# A nanobody against the DUF5615 domain-containing protein of Mammaliicoccus

A tyrosine on one of the target's strands stands out at this site, because two loops of the nanobody, CDR2 and CDR3, meet around it. The target is a DUF5615 domain-containing protein from Mammaliicoccus, possibly a single domain of it. All the structures here are predicted, and every verdict on binding is computed from them rather than measured.

Target sequence: MNKQKVGIDGCNITSEIYVEILQHTSNIDIVACTDESLSKAISMKNKYDIPQVMTRSKMYKDKKIDYIIKL

Starting nanobody: QLQLVESGGGLVQPGGSLRLSCEASGFISEDQVTGWYRQAPGKQRELVAFIFPGGTTLYADSVKGRFTISRDNAKNTVYLQMNSLRPEDTAIYYCATVRMRGRAIDFGEFYWGKGTPVTVSS

This is the structural model for those sequences.
Amino acid sequence: MNKQKVGIDGCNITSEIYVEILQHTSNIDIVACTDESLSKAISMKNKYDIPQVMTRSKMYKDKKIDYIIKL
Amino acid sequence: QLQLVESGGGLVQPGGSLRLSCEASGFISEDQVTGWYRQAPGKQRELVAFIFPGGTTLYADSVKGRFTISRDNAKNTVYLQMNSLRPEDTAIYYCATVRMRGRAIDFGEFYWGKGTPVTVSS
């Protein structure tokens, strides 16, 4: 069973809906989130126990991330 | 031009089953993310299920274990098998698709079908 590593680009109410679904999906690891507002990214990280906040540039350059969900 | 045509909706009793189809015409690439949303009268459109290019699926909690999304690439068709239907599943079901840009999936760029109505009632 391959785990898909997912980054979240956009930390808002809409993206929280998808984060909750993804966390109940056994084949998916949410590994990072990013937002133009650092405080929104930190809030999502802490609420959903996401391992890290990245800058958008770092997220899009990180080849270990399989999918980036942009919201 | 890409077009999505949903079919398979109808009237069904609680506990029953339906299979929805979403057939794409026009260009469909191997990097499409395709799924189903639904909208009940007076409610916001909500996610039901998605299938990613690599075959990974995800489901809303309300349908998990009852609905199954699948893809037939030869027919450019995505299916939603709906089992153990309940009155609260009553909605118009919309197919939606978006082409990935690299690894990114922009949920603001979905193409939407016209919808197929599903009514679950005794």
């Amino acid at each position: 069973m391959n785990k898909q590593k997912v980054g979240i680009d956009g930390c808002n109410i809409t993206s929280e809906i998808y984060v909750e679904i993804l966390q109940h999906t056994s084949n998916i690891d949410i590994v990072a989130c990013t937002d133009e507002s650092l405080s929104k990214a930190i809030s999502m990280k802490n609420k959903y126990d996401i391992p890290q906040v990245m800058t958008r540039s770092k997220m899009y350059k990180d080849k270990k991330i399989d999918y980036i969900i942009k919201l | 031009q890409l077009q999505l045509v949903e079919s398979g909706g109808g009237l069904v009793q609680p506990g029953g089953s339906l299979r929805l189809s979403c057939e794409a015409s026009g260009f469909i690439s191997e990097d499409q993310v395709t799924g189903w949303y639904r909208q009940a009268p007076g409610k916001q459109r909500e996610l039901v299920a998605f299938i990613f290019p690599g075959g990974t699926t995800l489901y809303a909690d309300s349908v998990k274990g009852r609905f199954t999304i699948s893809r037939d690439n030869a027919k450019n068709t995505v299916y939603l098998q709906m089992n153990s239907l309940r009155p609260e599943d009553t909605a118009i079901y919309y197919c939606a698709t978006v082409r990935m840009r690299g690894r990114a999936i922009d949920f603001g760029e979905f193409y939407w079908g016209k919808g197929t109505p599903v009514t679950v009632s005794s």

Numbering runs sequentially along each chain and follows no antibody scheme. The tyrosine is target Tyr67, contacted by binder Phe52, Met100 and Ile105. CDR3 runs alongside it like an extra strand, the backbones of Arg103, Ile105 and Phe107 pairing with target Ile68 and Lys70. On the helical part of the site, binder Tyr37, Leu47 and Phe107 gather around target Tyr18, while binder Leu58 rests on target Ile21, Leu22 and Thr25. All mutations are in the binder, and each variant is built on the best design so far.

## 1. Tyrosine 59 to arginine, phenylalanine 107 to tyrosine

When these mutations are introduced, the predicted complex is far weaker, and the starting design stays. In CDR2, Tyr59 only grazes target Ile21, whereas Phe107 in CDR3 sits against target Tyr18, Ile69 and Leu71. The variant cannot be placed reliably, so we cannot say whether the new charge or the new hydroxyl does the harm.

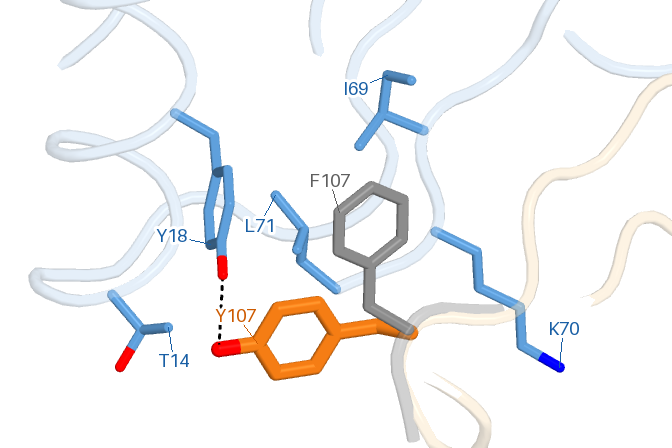
Phenylalanine 107 (gray) to tyrosine (orange), with target residues including Tyr18, Ile69 and Leu71 in blue. Here and below, any dashes link polar atoms that lie close in one sampled model; the text goes by what most predictions agree on, which may be fewer bonds.

## 2. Arginine 103 to lysine, isoleucine 105 to leucine

Following these CDR3 mutations, predicted binding is reduced, and the pair is dropped. Arg103 hydrogen-bonds to the backbone of target Tyr60, Asp62 and Ile65. Lysine keeps the bonds to Asp62 and Ile65 and lies against target Tyr60, Asp66 and Ile68. Leu105 retains the strand pairing and adds target Ile69, while binder Thr56 loses target Ile28. This variant alone cannot divide the cost between the mutations.

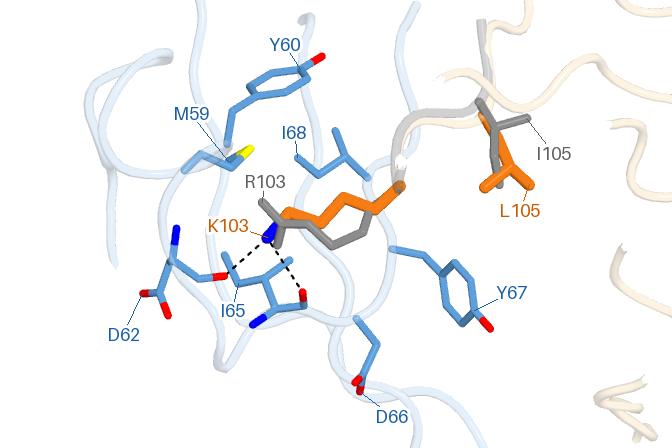
Arginine 103 to lysine and isoleucine 105 to leucine, beside target Tyr60, Asp62, Ile65 and Tyr67.

## 3. Arginine 103 to methionine, isoleucine 105 to glutamate

With this pair, the modelled affinity falls steeply, and neither mutation is kept. No dependable arrangement of the complex emerges. Methionine has no side-chain donor for the target backbone that arginine holds, and glutamate puts a charge where isoleucine makes a nonpolar contact with target Tyr67. Either could plausibly unseat CDR3.

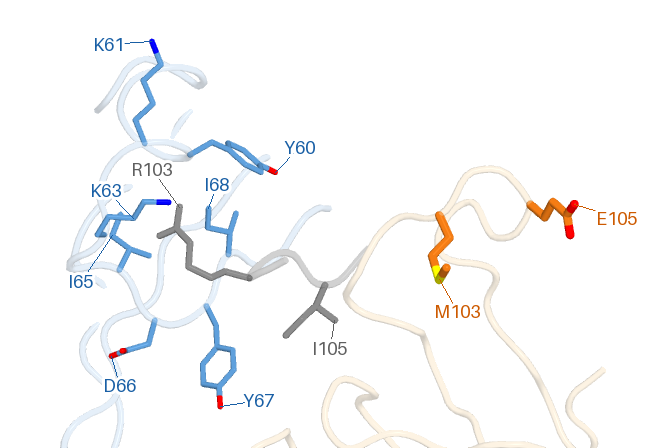
Arginine 103 to methionine and isoleucine 105 to glutamate, laid onto the earlier pose near target Tyr60, Asp66 and Tyr67.

## 4. Isoleucine 105 to leucine

This mutation alone sends predicted binding sharply downward, so isoleucine stays. Locally, leucine still touches target Tyr67, reaches Ile69 and preserves the backbone bonds. But the nanobody shifts: its framework residues Tyr37 and Leu47 let go of target Tyr18, and target Ile28 passes from binder Thr56 to Leu58. Isoleucine branches at the beta carbon and favors extended backbone, so its shape may help set this stretch of CDR3.

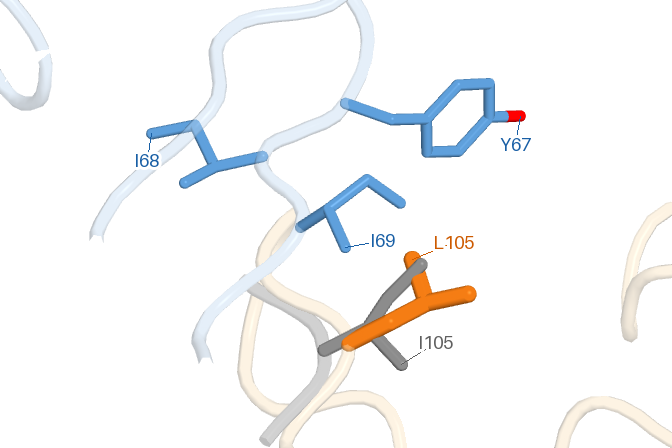
Isoleucine 105 to leucine, against target Tyr67, Ile68 and Ile69.

## 5. Isoleucine 105 to leucine, phenylalanine 107 to methionine

This variant is predicted to associate less readily than the best design so far, and is set aside. Met107 keeps the partners of the phenylalanine, while Leu105 trades target Tyr67 for Ile69. The framework again releases target Tyr18. New hydrogen bonds from binder Tyr59 and Asp61 to the backbone of target Ser26 apparently do not compensate.

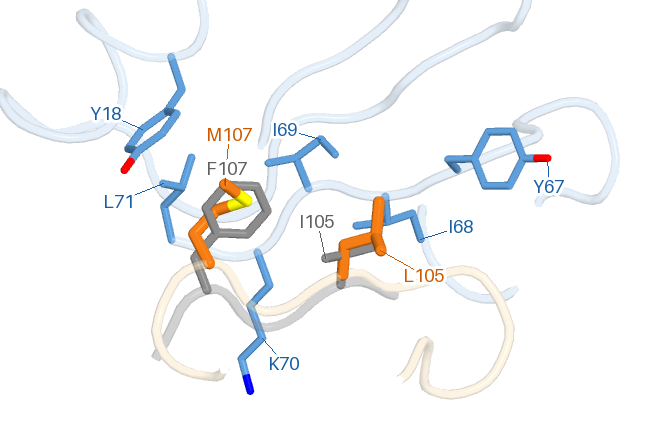
Isoleucine 105 to leucine and phenylalanine 107 to methionine, with target Tyr18, Tyr67, Ile69 and Leu71.

## 6. Alanine 104 to valine

For this binder, the mutation is about neutral in predicted binding, and alanine stays. Ala104 in CDR3 only brushes target Tyr60 and Ile68. Valine makes fuller contact with both, and binder Tyr37 gains packing against target Tyr18. There seems to be room for a larger side chain, but filling it brings no clear benefit.

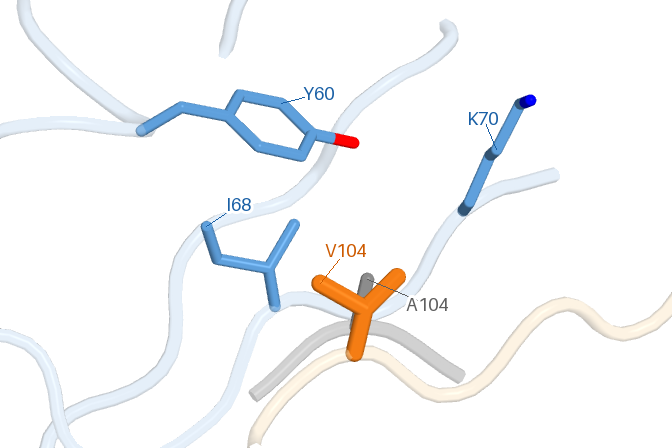
Alanine 104 to valine, near target Tyr60, Ile68 and Lys70.

## 7. Isoleucine 105 to arginine

When arginine is introduced here, the computed complex is far weaker, and the variant is discarded. Its placement is too uncertain to read contacts from. Ile105 rests on target Tyr67 in the middle of the paired strand, a spot that probably suits a compact nonpolar side chain much better than a long charged one.

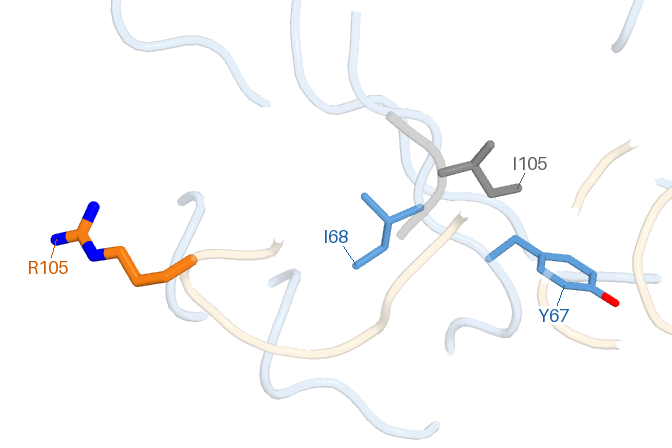
Isoleucine 105 to arginine, laid onto the earlier pose beside target Tyr67 and Ile68.

## 8. Phenylalanine 52 to valine, arginine 103 to tryptophan

Following these mutations, expected binding is greatly reduced, and both are dropped. The model finds no convincing fit. Valine may be too short to reach target Tyr67 as Phe52 does, and the rigid indole of tryptophan is unlikely to reproduce arginine's hydrogen bonds to the target backbone. The two effects cannot be separated.

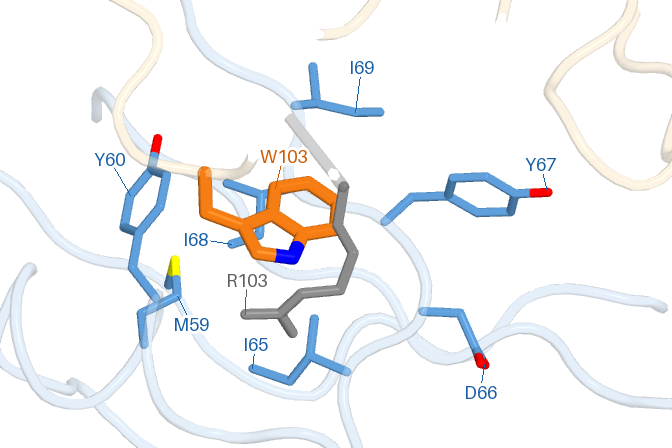
Arginine 103 to tryptophan, laid onto the earlier pose among target Tyr60, Ile65, Asp66 and Ile68.

## 9. Glycine 54 to alanine, aspartate 106 to glutamate

With these mutations, predicted affinity stays about where it was, so the starting design remains. Glu106 preserves the aspartate's salt bridge to target Lys70, suggesting that either length of acid can serve. In CDR2, where Gly54 hardly meets target Tyr67, Ala54 hydrogen-bonds to it through its own backbone. Binder Pro53, Thr56 and Ala104 also gain contacts, to no net advantage.

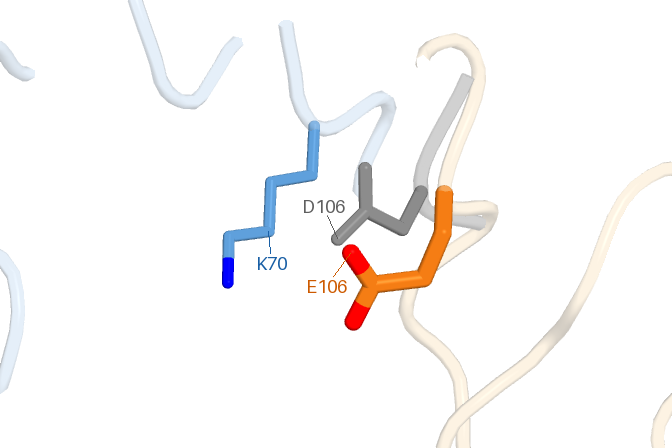
Aspartate 106 to glutamate, opposite target Lys70.

## 10. Phenylalanine 52 to tyrosine

This mutation takes computed binding steeply downward, and it is not kept. Phe52 lies against target Tyr67, and tyrosine adds only a hydroxyl at the tip of the ring. That group may lack room or a hydrogen-bond partner, though there is no trustworthy structure of the variant in which to check.

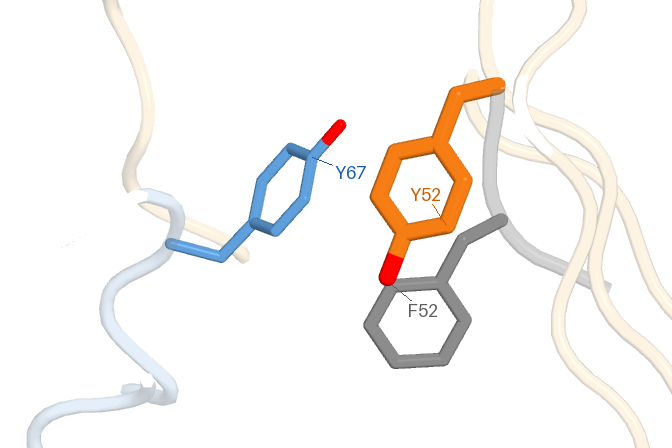
Phenylalanine 52 to tyrosine, next to target Tyr67.

## 11. Phenylalanine 107 to tyrosine

This variant is expected to associate less readily than the best design so far, so phenylalanine stays. The new ring still contacts target Tyr18, Ile69 and Leu71, but the nanobody shifts. Its Tyr37 and Leu47 leave target Tyr18, and backbone bonds form to target His24 and Ser26. A hydroxyl is probably awkward in this largely nonpolar patch. The loss is milder than in variant 1, which suggests that Arg59 adds to the damage there.

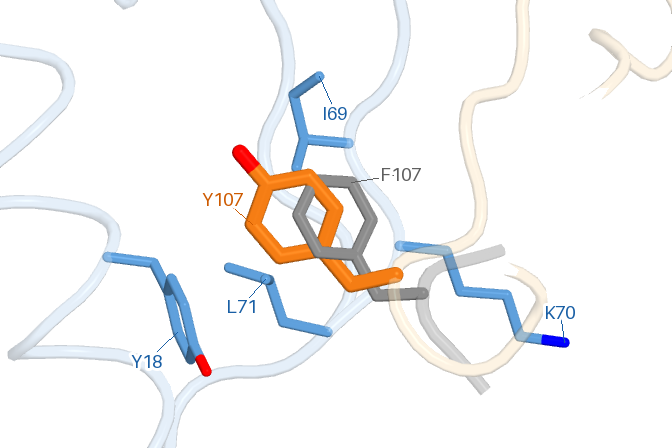
Phenylalanine 107 to tyrosine, with target Tyr18, Ile69, Lys70 and Leu71.

## 12. Arginine 103 to tyrosine, phenylalanine 107 to glutamine

For this binder, the pair severely hinders predicted binding and is rejected. No reliable complex is modelled, and both ends of the paired CDR3 strand have changed. Tyrosine probably cannot grip the target backbone around Asp62 as arginine does, and glutamine offers a polar amide to target Ile69 and Leu71 in place of a hydrophobic ring.

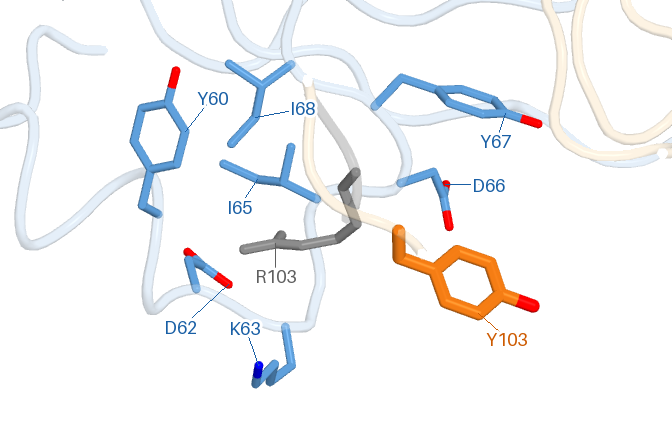
Arginine 103 to tyrosine, laid onto the earlier pose near target Tyr60, Asp62, Ile65 and Asp66.

## 13. Proline 53 to tryptophan

When tryptophan is introduced at this CDR2 position, the modelled complex is much weaker, and proline stays. Pro53 only skims target Tyr67. Tryptophan lies firmly against it, but binder Tyr37 loses its hydrogen bond to target Tyr18, and binder Thr56 loses target Ile28. The added bulk, or the loss of proline's rigidity, may disturb how the rest of the nanobody sits.

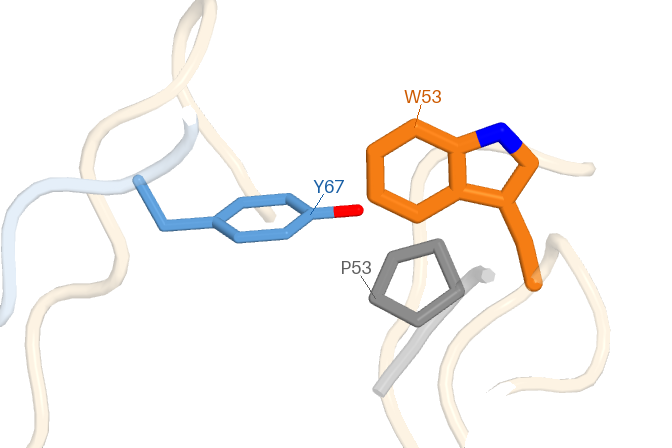
Proline 53 to tryptophan, beside target Tyr67.

## 14. Leucine 58 to valine, glycine 108 to asparagine

Following these mutations, predicted binding is enhanced, and this becomes the best design so far. Val58 keeps target Leu22 but gives up Ile21 and Thr25. Asn108 lightly touches target Lys70 and Leu71, where glycine has no steady partner. Meanwhile, binder Phe52 gains target Ile28 and binder Pro53 gains target Tyr67. The smaller valine may let CDR2 settle closer, or asparagine may steady CDR3, but neither is tested alone.

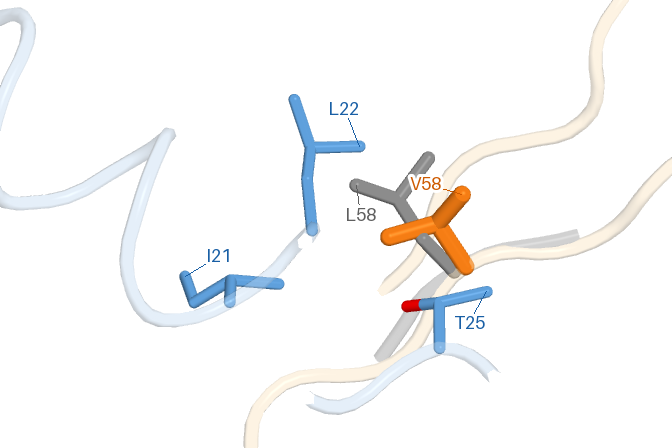
Leucine 58 to valine, facing target Ile21, Leu22 and Thr25.

## 15. Glycine 54 to asparagine

With this mutation, the computed affinity rises, and Asn54 is carried forward. Glycine scarcely reaches target Tyr67, whereas asparagine rests against it and hydrogen-bonds to target Gln4. An amide, able to donate or accept, is a natural partner for glutamine. With no contacts lost elsewhere, these additions probably explain the gain.

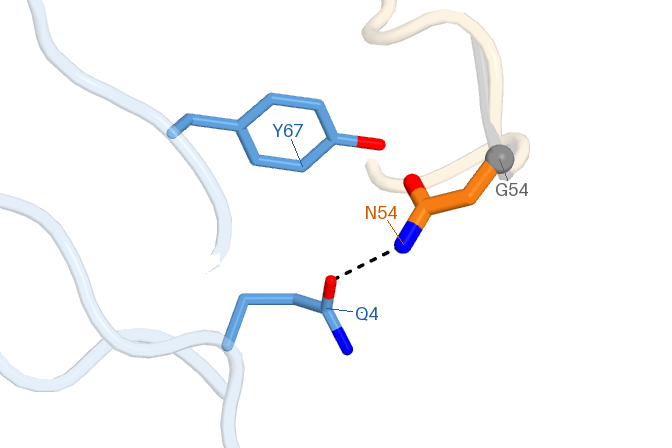
Glycine 54 to asparagine, with target Gln4 and Tyr67.

## 16. Phenylalanine 52 to leucine, arginine 103 to lysine

Together these mutations move predicted binding upward, and both are kept. Leu52 maintains the contact with target Tyr67, so a ring is not essential, although binder Pro53 loses its own contact there. Lys103 gives up arginine's hydrogen bond to target Tyr60, keeps those to Asp62 and Ile65, and adds packing on Tyr60 and Ile68. Lysine makes the same contacts in variant 2, where Leu105 now looks the likelier culprit. Here, the credit belongs to the pair.

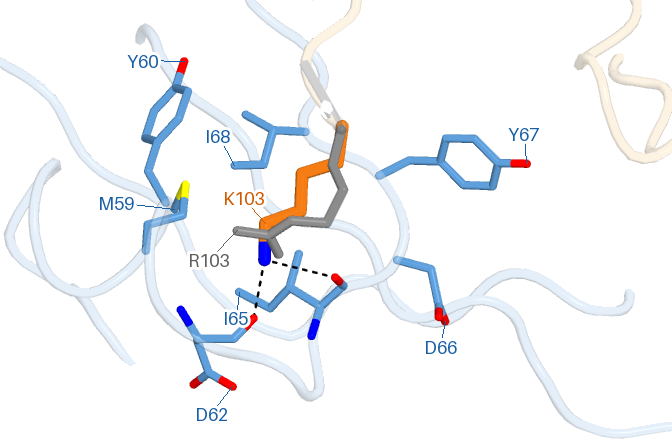
Arginine 103 to lysine, among target Tyr60, Asp62, Ile65, Asp66 and Ile68.

## 17. Aspartate 106 to glycine

This variant is modelled to associate far less readily than the best design so far, and aspartate stays. Asp106 lies against target Lys70 and forms a salt bridge with it, while glycine makes almost no contact. Losing the charge pair is the simplest explanation, though glycine's flexibility could also loosen the CDR3 strand.

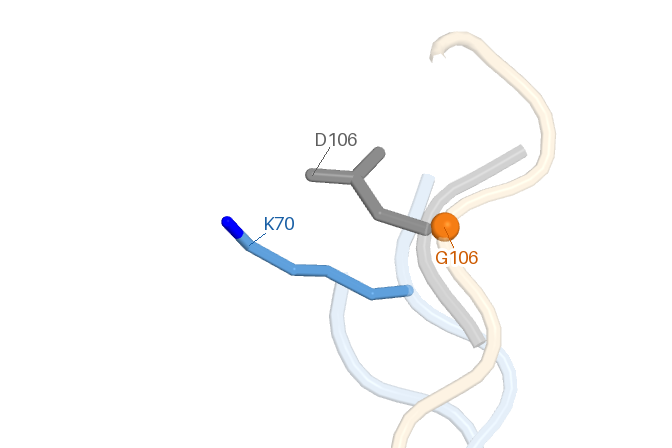
Aspartate 106 to glycine, opposite target Lys70.

## 18. Isoleucine 105 to leucine

On the updated binder, this mutation strongly hinders predicted binding and is dropped. Leucine keeps both the contact with target Tyr67 and the backbone pairing. Binder Pro53 regains that tyrosine, and binder Asn54 swaps packing on it for a hydrogen bond from its own backbone. Unlike in variant 4, the contacts with target Tyr18 survive, and these small changes do not explain so large a loss.

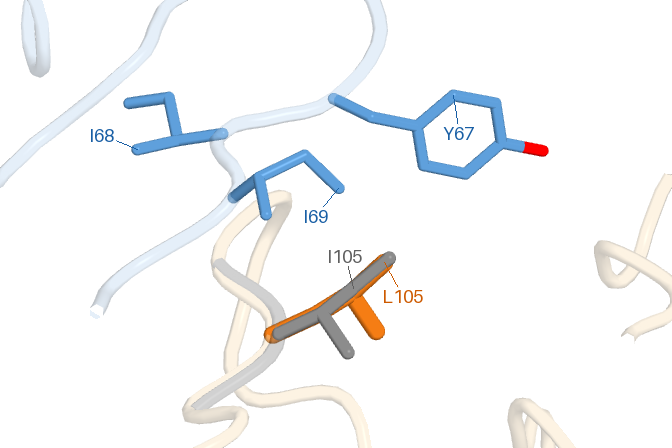
Isoleucine 105 to leucine, alongside target Tyr67, Ile68 and Ile69.

## What this target wants from a binder

The best design overall is variant 16. It carries phenylalanine 52 to leucine, glycine 54 to asparagine, leucine 58 to valine, arginine 103 to lysine and glycine 108 to asparagine. Its predicted binding is far better than that of the starting design, and its interface is modelled with confidence.

Final sequence: QLQLVESGGGLVQPGGSLRLSCEASGFISEDQVTGWYRQAPGKQRELVAFILPNGTTVYADSVKGRFTISRDNAKNTVYLQMNSLRPEDTAIYYCATVRMRGKAIDFNEFYWGKGTPVTVSS

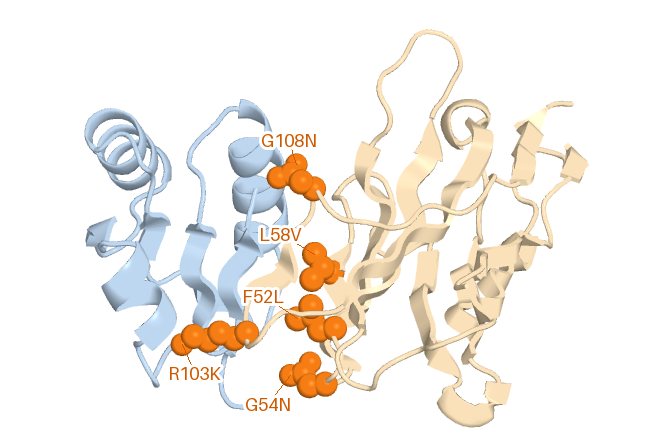
The final complex, with the target pale blue, the binder pale orange and the side chains that differ from the start as orange spheres.

The predictions favor a CDR3 that pairs backbone to backbone with target Ile68 and Lys70. At binder position 103, they favor a long, flexible donor, lysine or arginine, reaching the backbone of target Asp62 and Ile65. Position 104 accepts alanine or valine, but 105 does best with isoleucine specifically. Position 106 calls for an acid opposite target Lys70, and 107 for phenylalanine against target Tyr18, Ile69 and Leu71.

In CDR2, they favor leucine or phenylalanine at 52 against target Tyr67, proline at 53, and asparagine at 54 reaching target Gln4. Valine at 58, tested only with Asn108, suffices against target Leu22. In the framework, Tyr37 and Leu47 hold target Tyr18, while Asp61 and Lys64 engage target His24.

The predictions disfavor a hydroxyl on the ring at binder position 52 or 107, tryptophan at 53, leucine or a charge at 105, and glycine at 106. Methionine and aromatics at 103 also fare badly, though always alongside another mutation. Finally, they favor leaving the framework's hold on target Tyr18 intact: every variant seen to loosen it is predicted to bind less well, whatever contacts it gains elsewhere.